# A nanobody against a PTS EIIB domain from Mycoplasmatota

The surface covered by this nanobody is an exposed strand, with the loops and helices around it, on a PTS EIIB type-1 domain-containing protein from Mycoplasmatota. Every structure and binding effect described here is a prediction, and none has been measured.

Target sequence: MGKFKLILGYIFTFGILYIVLRRRLKKHVASKNKQLTVSTKIPFIIGDLLAALGTKENIINYNSTITTLKVEVKSKSAVNIDHLKKLGTKGVMWGNNQSLILVIGDFAPTVVKELDAVLT

Starting nanobody: QVQLVESGGGLVQPGGSLRLSCAASGFTLADYNVNWYRQVPGQGLEWVTSILKGGRTLYADSVKGRFTVSRDNPKSTVSLQMNSLKPEDTGVYYCMARGPYDYYPDHWGQGTQVTVSS

This is the structural model for those sequences.
Amino acid sequence: MGKFKLILGYIFTFGILYIVLRRRLKKHVASKNKQLTVSTKIPFIIGDLLAALGTKENIINYNSTITTLKVEVKSKSAVNIDHLKKLGTKGVMWGNNQSLILVIGDFAPTVVKELDAVLT
Amino acid sequence: QVQLVESGGGLVQPGGSLRLSCAASGFTLADYNVNWYRQVPGQGLEWVTSILKGGRTLYADSVKGRFTVSRDNPKSTVSLQMNSLKPEDTGVYYCMARGPYDYYPDHWGQGTQVTVSS
């Protein structure tokens, strides 16, 4: 009786662990695939971003990471930081060479594609 | 080897012209926004002009109307035509190519000297 219940406990425990590990692996793979997939929905109108950055004429270069937008500007004083915060940016900071860094989320590469469409 | 190389600098009298070239090898310049900067020793970089991947151009107020930037994507080059040169245009001119993602590093040339002196 005791040995049989103990063996059954091992089988049950390994089965649950196997299921949990398989679910964690599937979630990790799905999460990893999600992290590689850029969000296509921007939670603001690109024109509002351009206005907050000082219009098209103030944007002299740009790129992004997965979650941040980097914009080099002609004039820092033309940038409206309060407007950028109202668009829902998570953080705004100045870097080197009049570069503005915006923490905006996983749609940052999509913003670059919209900037390509309107600036080029 | 990935490389960005400036050329065409030199000594010129005030009112003269120079044409700078920025040539890329080892990467596709067509996907890059290109900036020109200049530097006088002991000073920071001054932005001069940009040409974006779609051909949009922007100029610093100090050079607008005198400088013209252009790109030739098939030849992987960007050119800077500099007319009506002034002594204050003297400096080392650098091109920089920036891709759409920070995953691709910025590419910088080593610079070309422009000297405007009588």
């Amino acid at each position: 009786m005791g040995k049989f219940k103990l063996i059954l406990g091992y089988i049950f425990t390994f089965g649950i662990l196997y299921i949990v590990l398989r679910r964690r692996l599937k979630k990790h793979v799905a999460s990893k695939n999600k992290q590689l997939t850029v969000s296509t929905k921007i939670p603001f109108i690109i024109g509002d971003l351009l206005a907050a950055l000082g219009t098209k004429e103030n944007i002299i270069n740009y790129n992004s990471t997965i979650t941040t937008l980097k914009v080099e500007v002609k004039s820092k004083s033309a940038v409206n930081i309060d407007h950028l915060k109202k668009l829902g940016t998570k953080g705004v900071m100045w870097g080197n060479n009049q570069s503005l860094i915006l923490v905006i989320g996983d749609f940052a590469p999509t913003v670059v594609k919209e900037l390509d469409a309107v600036l080029t | 080897q990935v490389q960005l190389v400036e050329s065409g600098g030199g000594l010129v009298q005030p009112g003269g012209s120079l044409r700078l070239s920025c040539a890329a090898s080892g990467f596709t310049l067509a996907d890059y926004n290109v900036n020109w900067y200049r530097q006088v020793p002991g000073q920071g970089l001054e932005w001069v002009t940009s040409i974006l991947k779609g051909g949009r151009t922007l100029y610093a107020d100090s050079v607008k109307g005198r400088f013209t930037v252009s790109r030739d994507n098939p030849k992987s080059t960007v050119s800077l035509q500099m007319n009506s040169l002034k002594p204050e245009d003297t400096g080392v001119y650098y091109c920089m190519a920036r891709g759409p993602y920070d995953y691709y590093p910025d590419h910088w040339g080593q610079g070309t000297q422009v000297t405007v002196s009588s």

Numbering is sequential along each chain and follows no antibody scheme. The target's strand runs from Ile60 to Ser64, with Glu72 on a neighbouring strand. In the starting complex, the binder's CDR1 hydrogen-bonds to Asn61, and its CDR3 meets the backbone of Ser64. CDR2 reaches from Ile60 to the target's helical residues Glu57 and Asp116, while the framework contacts Glu72 and Lys74. Each round tries one or two swaps on the running best, initially the starting nanobody.

1. L58N, in CDR2, is superior by the score and becomes the running best. Leu58 packs against the target's Glu57, whereas Asn58 hydrogen-bonds to that residue's backbone and lies against Ile60. The amide probably helps by satisfying a backbone group that leucine cannot. Elsewhere, the binder gains packing on Tyr62 and Thr120, though its Asn35 gives up a hydrogen bond to Glu72.

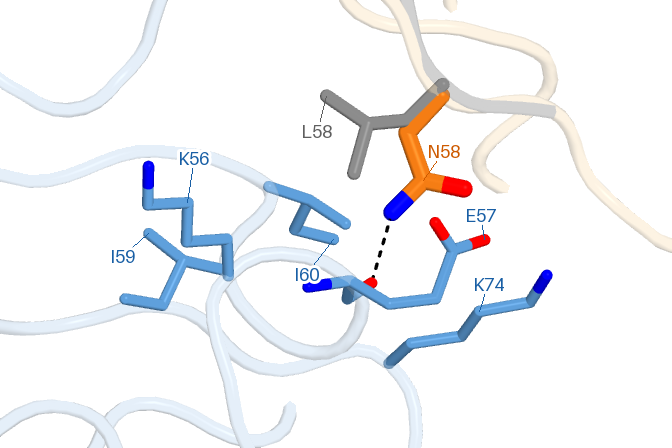
L58N near Glu57, Ile59 and Ile60, with the old side chain gray, the new one orange and target residues blue. Here and below, any dashes link polar atoms that lie close in one sampled model; the text goes by what most predictions agree on, which may be fewer bonds.

2. G55I/Y101H is predicted to be very harmful and is dropped. In CDR2, Gly55 grazes the target's Leu119 and Thr120, and isoleucine finds no lasting contact. In CDR3, Tyr101 rests on the target's Thr65 and Ile66, but histidine keeps only Thr65. The binder's Arg56 also loses its salt bridge to Glu57. Either swap could be responsible.

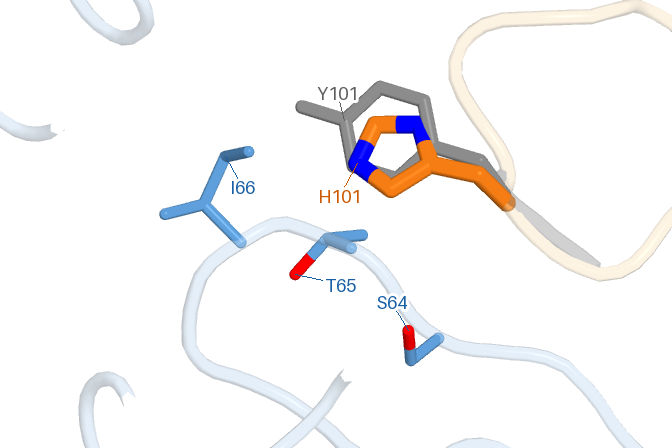
Y101H near Ser64, Thr65 and Ile66, with the old binder laid onto the new pose.

3. Y101A is far inferior by the score, so tyrosine stays. Alanine gives up the packing on the target's Thr65 and Ile66 and only brushes Ser64. This position seems to need enough nonpolar bulk to reach the target.

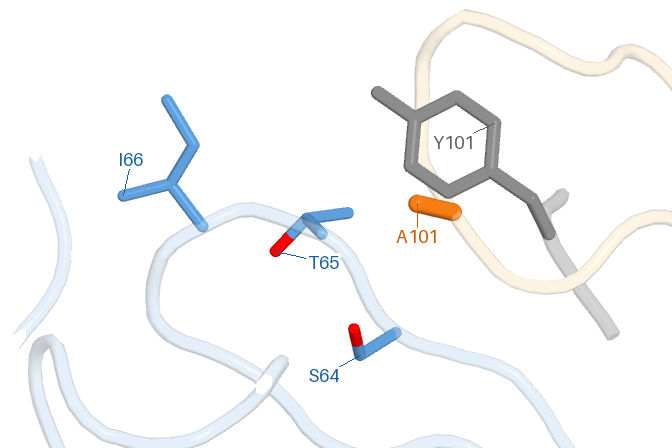
Y101A beside the target's Ser64, Thr65 and Ile66.

4. P100Y, in CDR3, is predicted to do great harm and is discarded. Pro100 makes a backbone-to-backbone hydrogen bond with the target's Ser64. Tyrosine reaches Val112 but loses that bond. Proline's ring restricts the backbone, and may hold the loop in a shape suited to the strand.

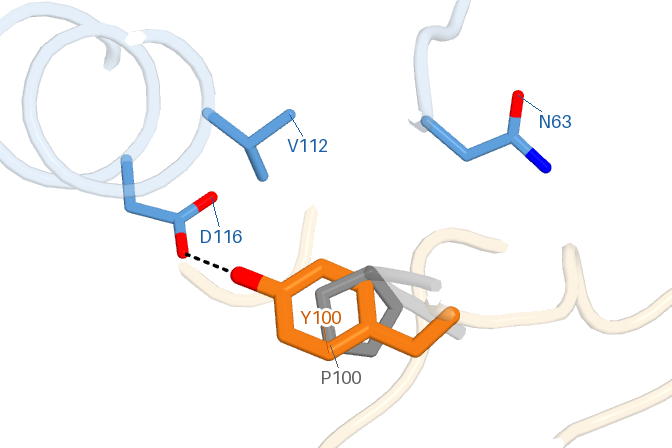
P100Y with the target's Asn63, Val112 and Asp116.

5. S50R, in CDR2, proves far inferior by the score and is set aside. Ser50 sits against the target's Ile60 and hydrogen-bonds to its backbone. With arginine, no reliable arrangement of the complex emerges. A long, charged side chain probably cannot fit where a small hydroxyl meets the strand.

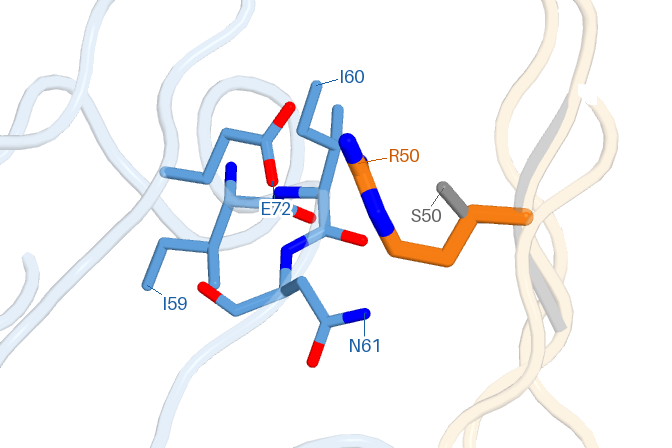
S50R near Ile60, Asn61 and Glu72, with the variant laid onto the earlier design's pose.

6. N33R/P100Y is predicted to be very harmful, and neither swap is kept. Asn33, in CDR1, hydrogen-bonds to the target's Asn61 and the backbone of Tyr62, while Pro100 bonds to Ser64. The variant has no dependable placement on the target. Since P100Y is damaging alone, the cost of Arg33 remains uncertain.

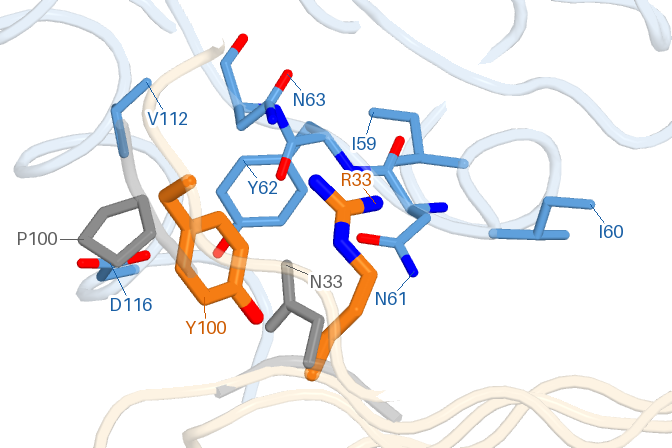
N33R/P100Y near Asn61, Tyr62, Asn63 and Val112, with the variant laid onto the earlier design's pose.

7. R98P, in CDR3, leaves the design far inferior by the score and is rejected. Arg98 lies across the target's Asn61 and Asn63 and forms a salt bridge with Glu72, despite the like charge of the target's Lys70 nearby. Proline offers neither the reach nor the charge, which may explain why the complex cannot be modelled with confidence.

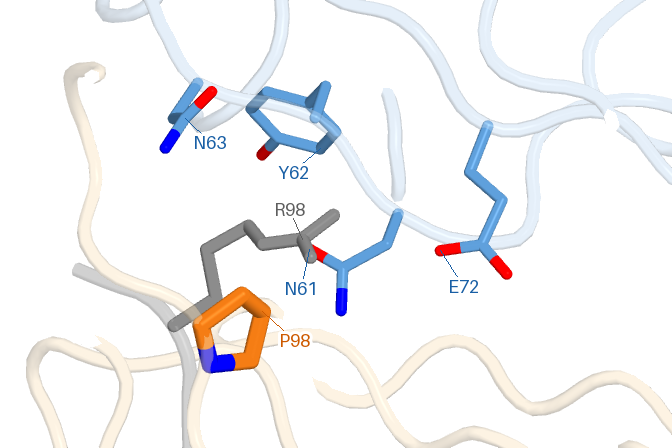
R98P near Asn61, Asn63 and Glu72, with the variant laid onto the earlier design's pose.

8. G54F/P100D is inferior by the score and goes no further. In CDR2, Phe54 packs on the target's Asp116 and Thr120, which glycine hardly reaches. Asp100 rests on Asn63, but the binder shifts, and both Pro100's and Asp102's backbone bonds to the target's Ser64 disappear. New contacts apparently fail to repay that loss, although the two swaps cannot be judged separately.

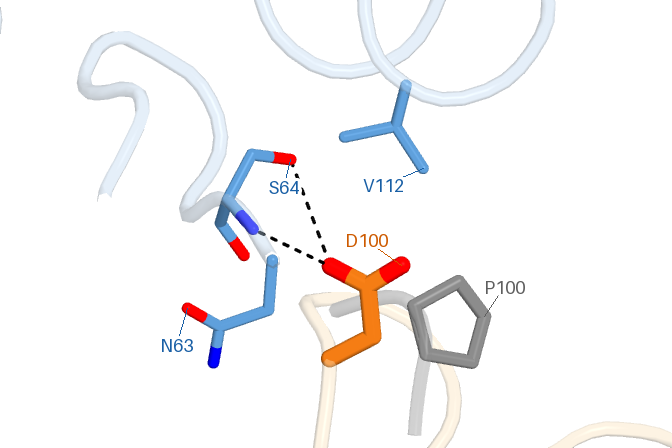
P100D near Asn63, Ser64 and Val112, with the old binder laid onto the new pose.

9. Y101N is predicted to be strongly harmful, and the running best stands. Asparagine only skims the target's Asn63 and Ser64, abandoning tyrosine's contacts with Thr65 and Ile66. As with alanine, the likely cause is lost nonpolar packing, for which a small amide is no substitute.

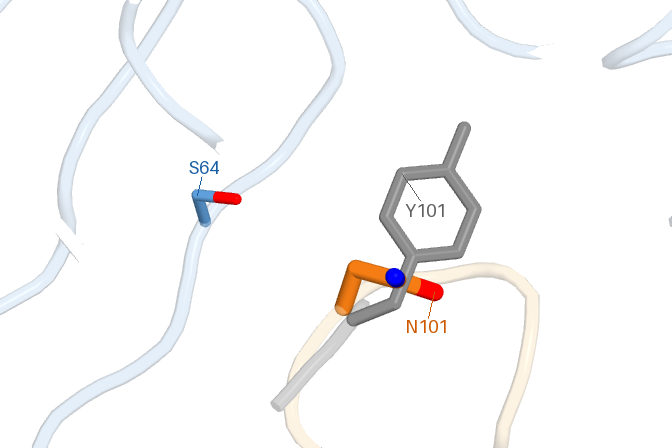
Y101N near Ser64, with the old binder laid onto the new pose.

10. L52W, in CDR2, is far inferior by the score and is not retained. Leu52 packs on the target's Tyr62 and Leu119, and tryptophan adds Ile59, Ile60 and Asn61. However, the binder's Asn33 loses its hydrogen bonds to Asn61 and Tyr62, along with its packing. The large indole appears to win its contacts by crowding out a polar neighbour.

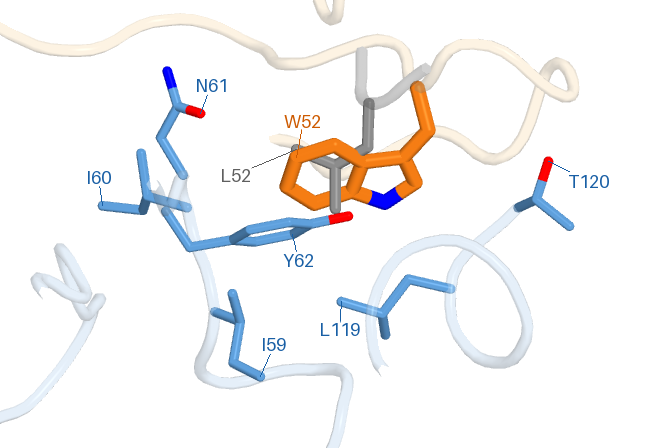
L52W among the target's Ile59, Ile60, Asn61, Tyr62 and Leu119.

11. For L52T, severe harm is predicted, so leucine remains. No trustworthy model of the complex results. Threonine is shorter and more polar than leucine, and probably cannot fill the hydrophobic space between the target's Tyr62 and Leu119.

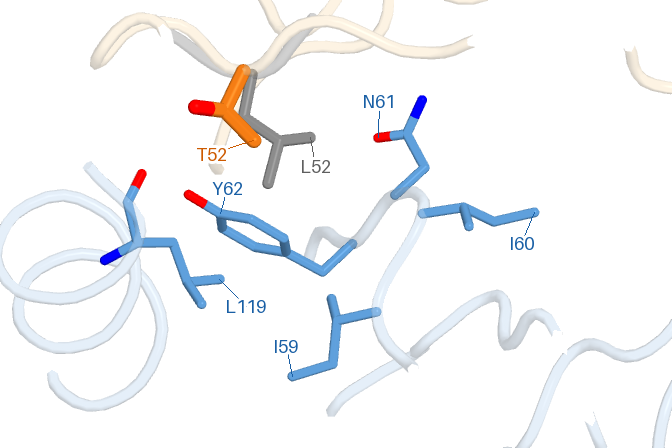
L52T near Tyr62 and Leu119, with the variant laid onto the earlier design's pose.

12. R98L is far inferior by the score and is abandoned. Again the binder's placement becomes uncertain. Leucine allows a more ordinary backbone than proline does, so the shared problem is probably the missing arginine side chain and its salt bridge to the target's Glu72.

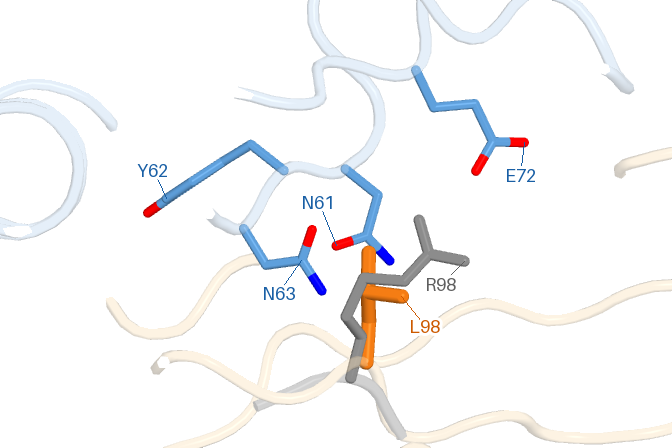
R98L near Asn61, Asn63 and Glu72, with the variant laid onto the earlier design's pose.

13. K53R, in CDR2, is predicted to be helpful and joins L58N in the running best. Arginine preserves lysine's packing and salt bridge with the target's Asp116, and also touches Tyr62. Its broad, flat guanidinium group may suit a site that places a carboxylate near an aromatic ring.

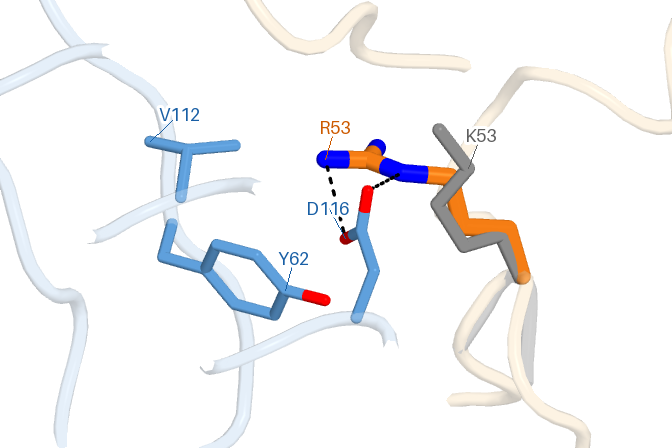
K53R with the target's Tyr62, Val112 and Asp116.

14. L52F/Y101L is superior by the score, and both swaps are carried forward. Phe52 keeps leucine's contacts with the target's Tyr62 and Leu119 and adds Ile59 and Ile60. Unlike tryptophan, it leaves the binder's Asn33 bonded to Asn61. Tyr101 packs on the target's Pro109 in the preceding model, and Leu101 does the same. The binder's Asn35 gains a bond to the Ile60 backbone, while Arg53 leaves Tyr62. Better filling at position 52 is a plausible explanation, but neither swap is tested alone.

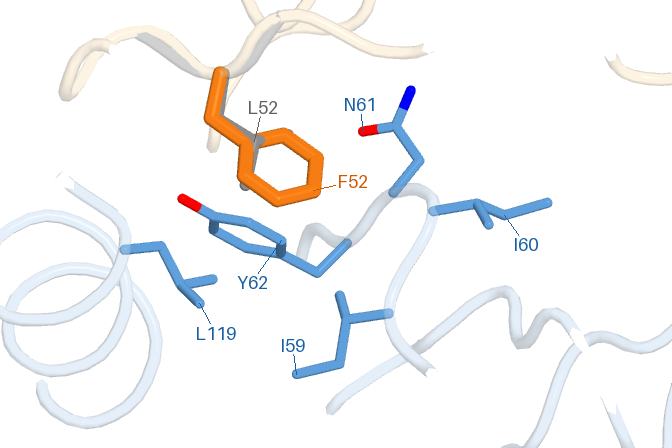
L52F near Ile59, Ile60, Tyr62 and Leu119, with the old binder laid onto the new pose.

15. P100Q is predicted to be harmful, and proline is retained. In place of proline's backbone pairing, glutamine hydrogen-bonds to the target's Ser64, including its backbone, and packs on Asn63. The binder's Gly99 and Leu101 also gain backbone bonds to the strand. These contacts do not explain the decline, which may reflect the loss of proline's rigidity.

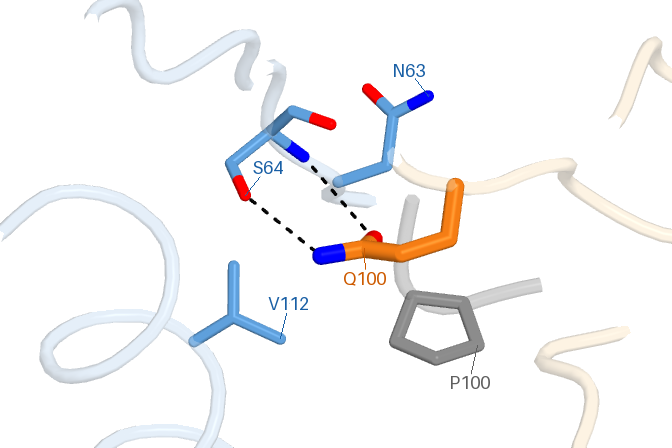
P100Q beside the target's Asn63, Ser64 and Val112.

16. With R98I, the design is far inferior by the score, so arginine stays. Isoleucine still packs on the target's Asn61 but reaches neither Asn63 nor Glu72, and the binder's Asn35 loses its bond to Asn61. As with proline and leucine, nonpolar packing seems unable to replace a long, charged side chain here.

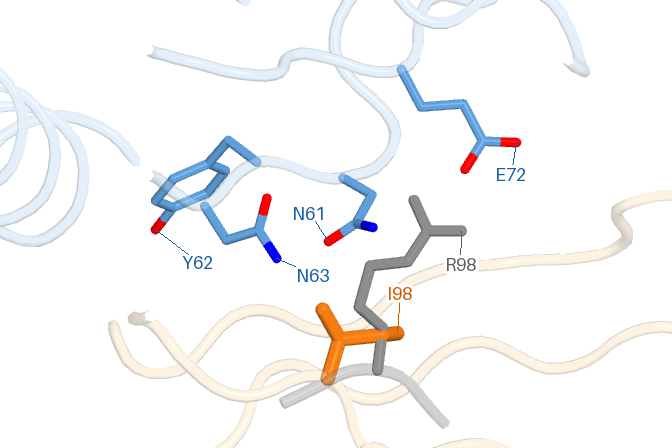
R98I with the target's Asn61, Asn63 and Glu72.

17. G99P, in CDR3, is predicted to be harmless, but brings no clear gain and is not adopted. Gly99 makes only glancing contact with the target's Tyr62 and Asn63, and Pro99 forms a backbone hydrogen bond to Asn63. The loop appears to accept the stiffer residue without profiting from it.

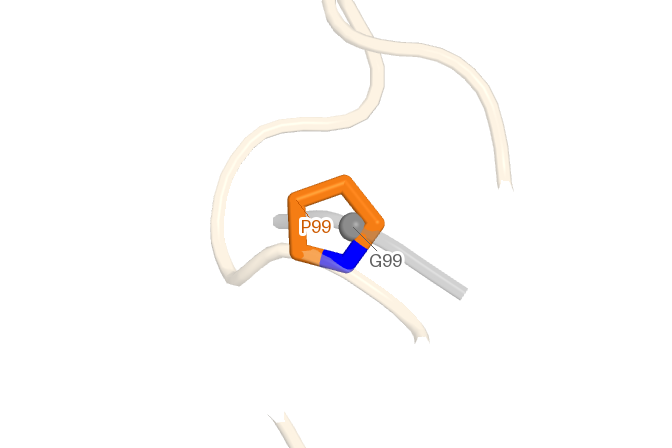
G99P, with no target residue near enough to be drawn.

18. N35W/R56N is inferior by the score and is dropped. In CDR1, Trp35 packs on the target's Asn61 but forfeits asparagine's hydrogen bonds to Asn61 and Ile60. In CDR2, Asn56 keeps arginine's contacts with Leu119 and Thr120 and removes a like charge beside the target's Lys56. The binder's Arg98 loses its salt bridge to Glu72, and Tyr59 its backbone bond to Lys74. The disrupted polar network may explain the result, but neither swap is isolated.

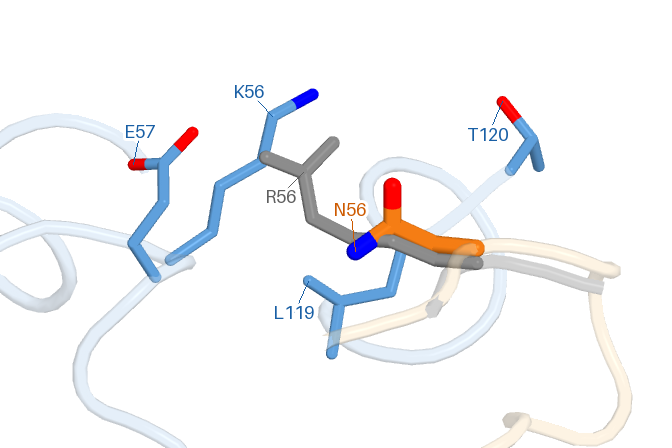
R56N near the target's Lys56, Glu57, Leu119 and Thr120.

19. Y59R, in CDR2, is about level by the score, leaving the running best unchanged. Arginine keeps tyrosine's backbone hydrogen bond to the target's Lys74 and adds a salt bridge to Glu57, while the binder's Asn35 loses its bond to Ile60. The changes may cancel, or the new bridge may be too exposed to contribute much.

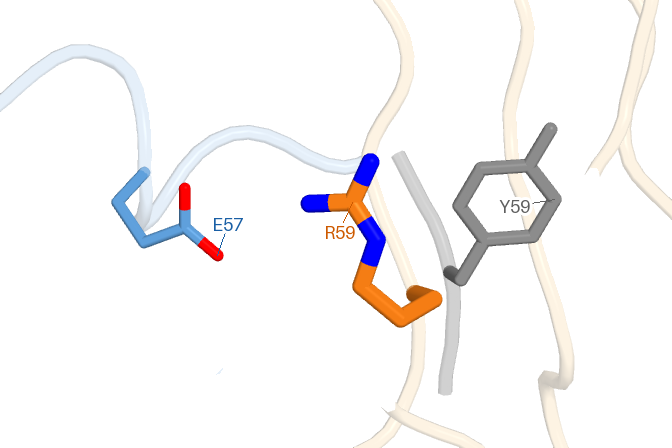
Y59R beside the target's Glu57.

The best design overall comes from round 14 and carries L52F/K53R/L58N/Y101L. It is far superior to the starting nanobody by the score, and its interface is predicted with confidence.

Final nanobody: QVQLVESGGGLVQPGGSLRLSCAASGFTLADYNVNWYRQVPGQGLEWVTSIFRGGRTNYADSVKGRFTVSRDNPKSTVSLQMNSLKPEDTGVYYCMARGPLDYYPDHWGQGTQVTVSS

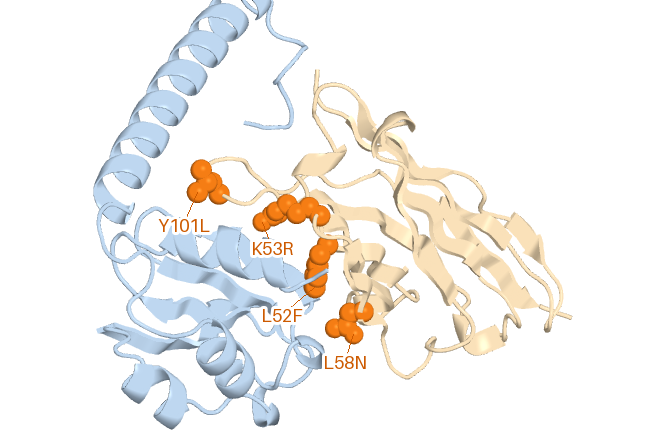
The final complex, with the target pale blue, the binder pale orange and the side chains that differ from the start as orange spheres.

The predictions favor a binder that meets the target's exposed strand with compact polar side chains and backbone hydrogen bonds. The binder's Asn33, Asn35 and Ser50 bond to Ile60 and Asn61, and Asn58 extends this pattern to the backbone of Glu57 and Ile59. Pro100 and Asp102 pair with the backbone of Ser64, and proline is preferred to every replacement tried at position 100.

Around this core, the predictions favor arginine at binder position 98 for the target's Glu72 and at position 53 for Asp116. Position 52 suits a hydrophobic side chain the size of leucine or phenylalanine, set against the target's Tyr62 and Leu119. Position 101 needs substantial nonpolar surface, such as tyrosine or leucine provides.

The changes to avoid, on this computed evidence, are nonpolar residues at 98, small residues at 101, arginine at 50, and either threonine or tryptophan at 52. Added contacts alone are a poor guide on this surface, especially when they displace existing bonds to the strand or to Glu72.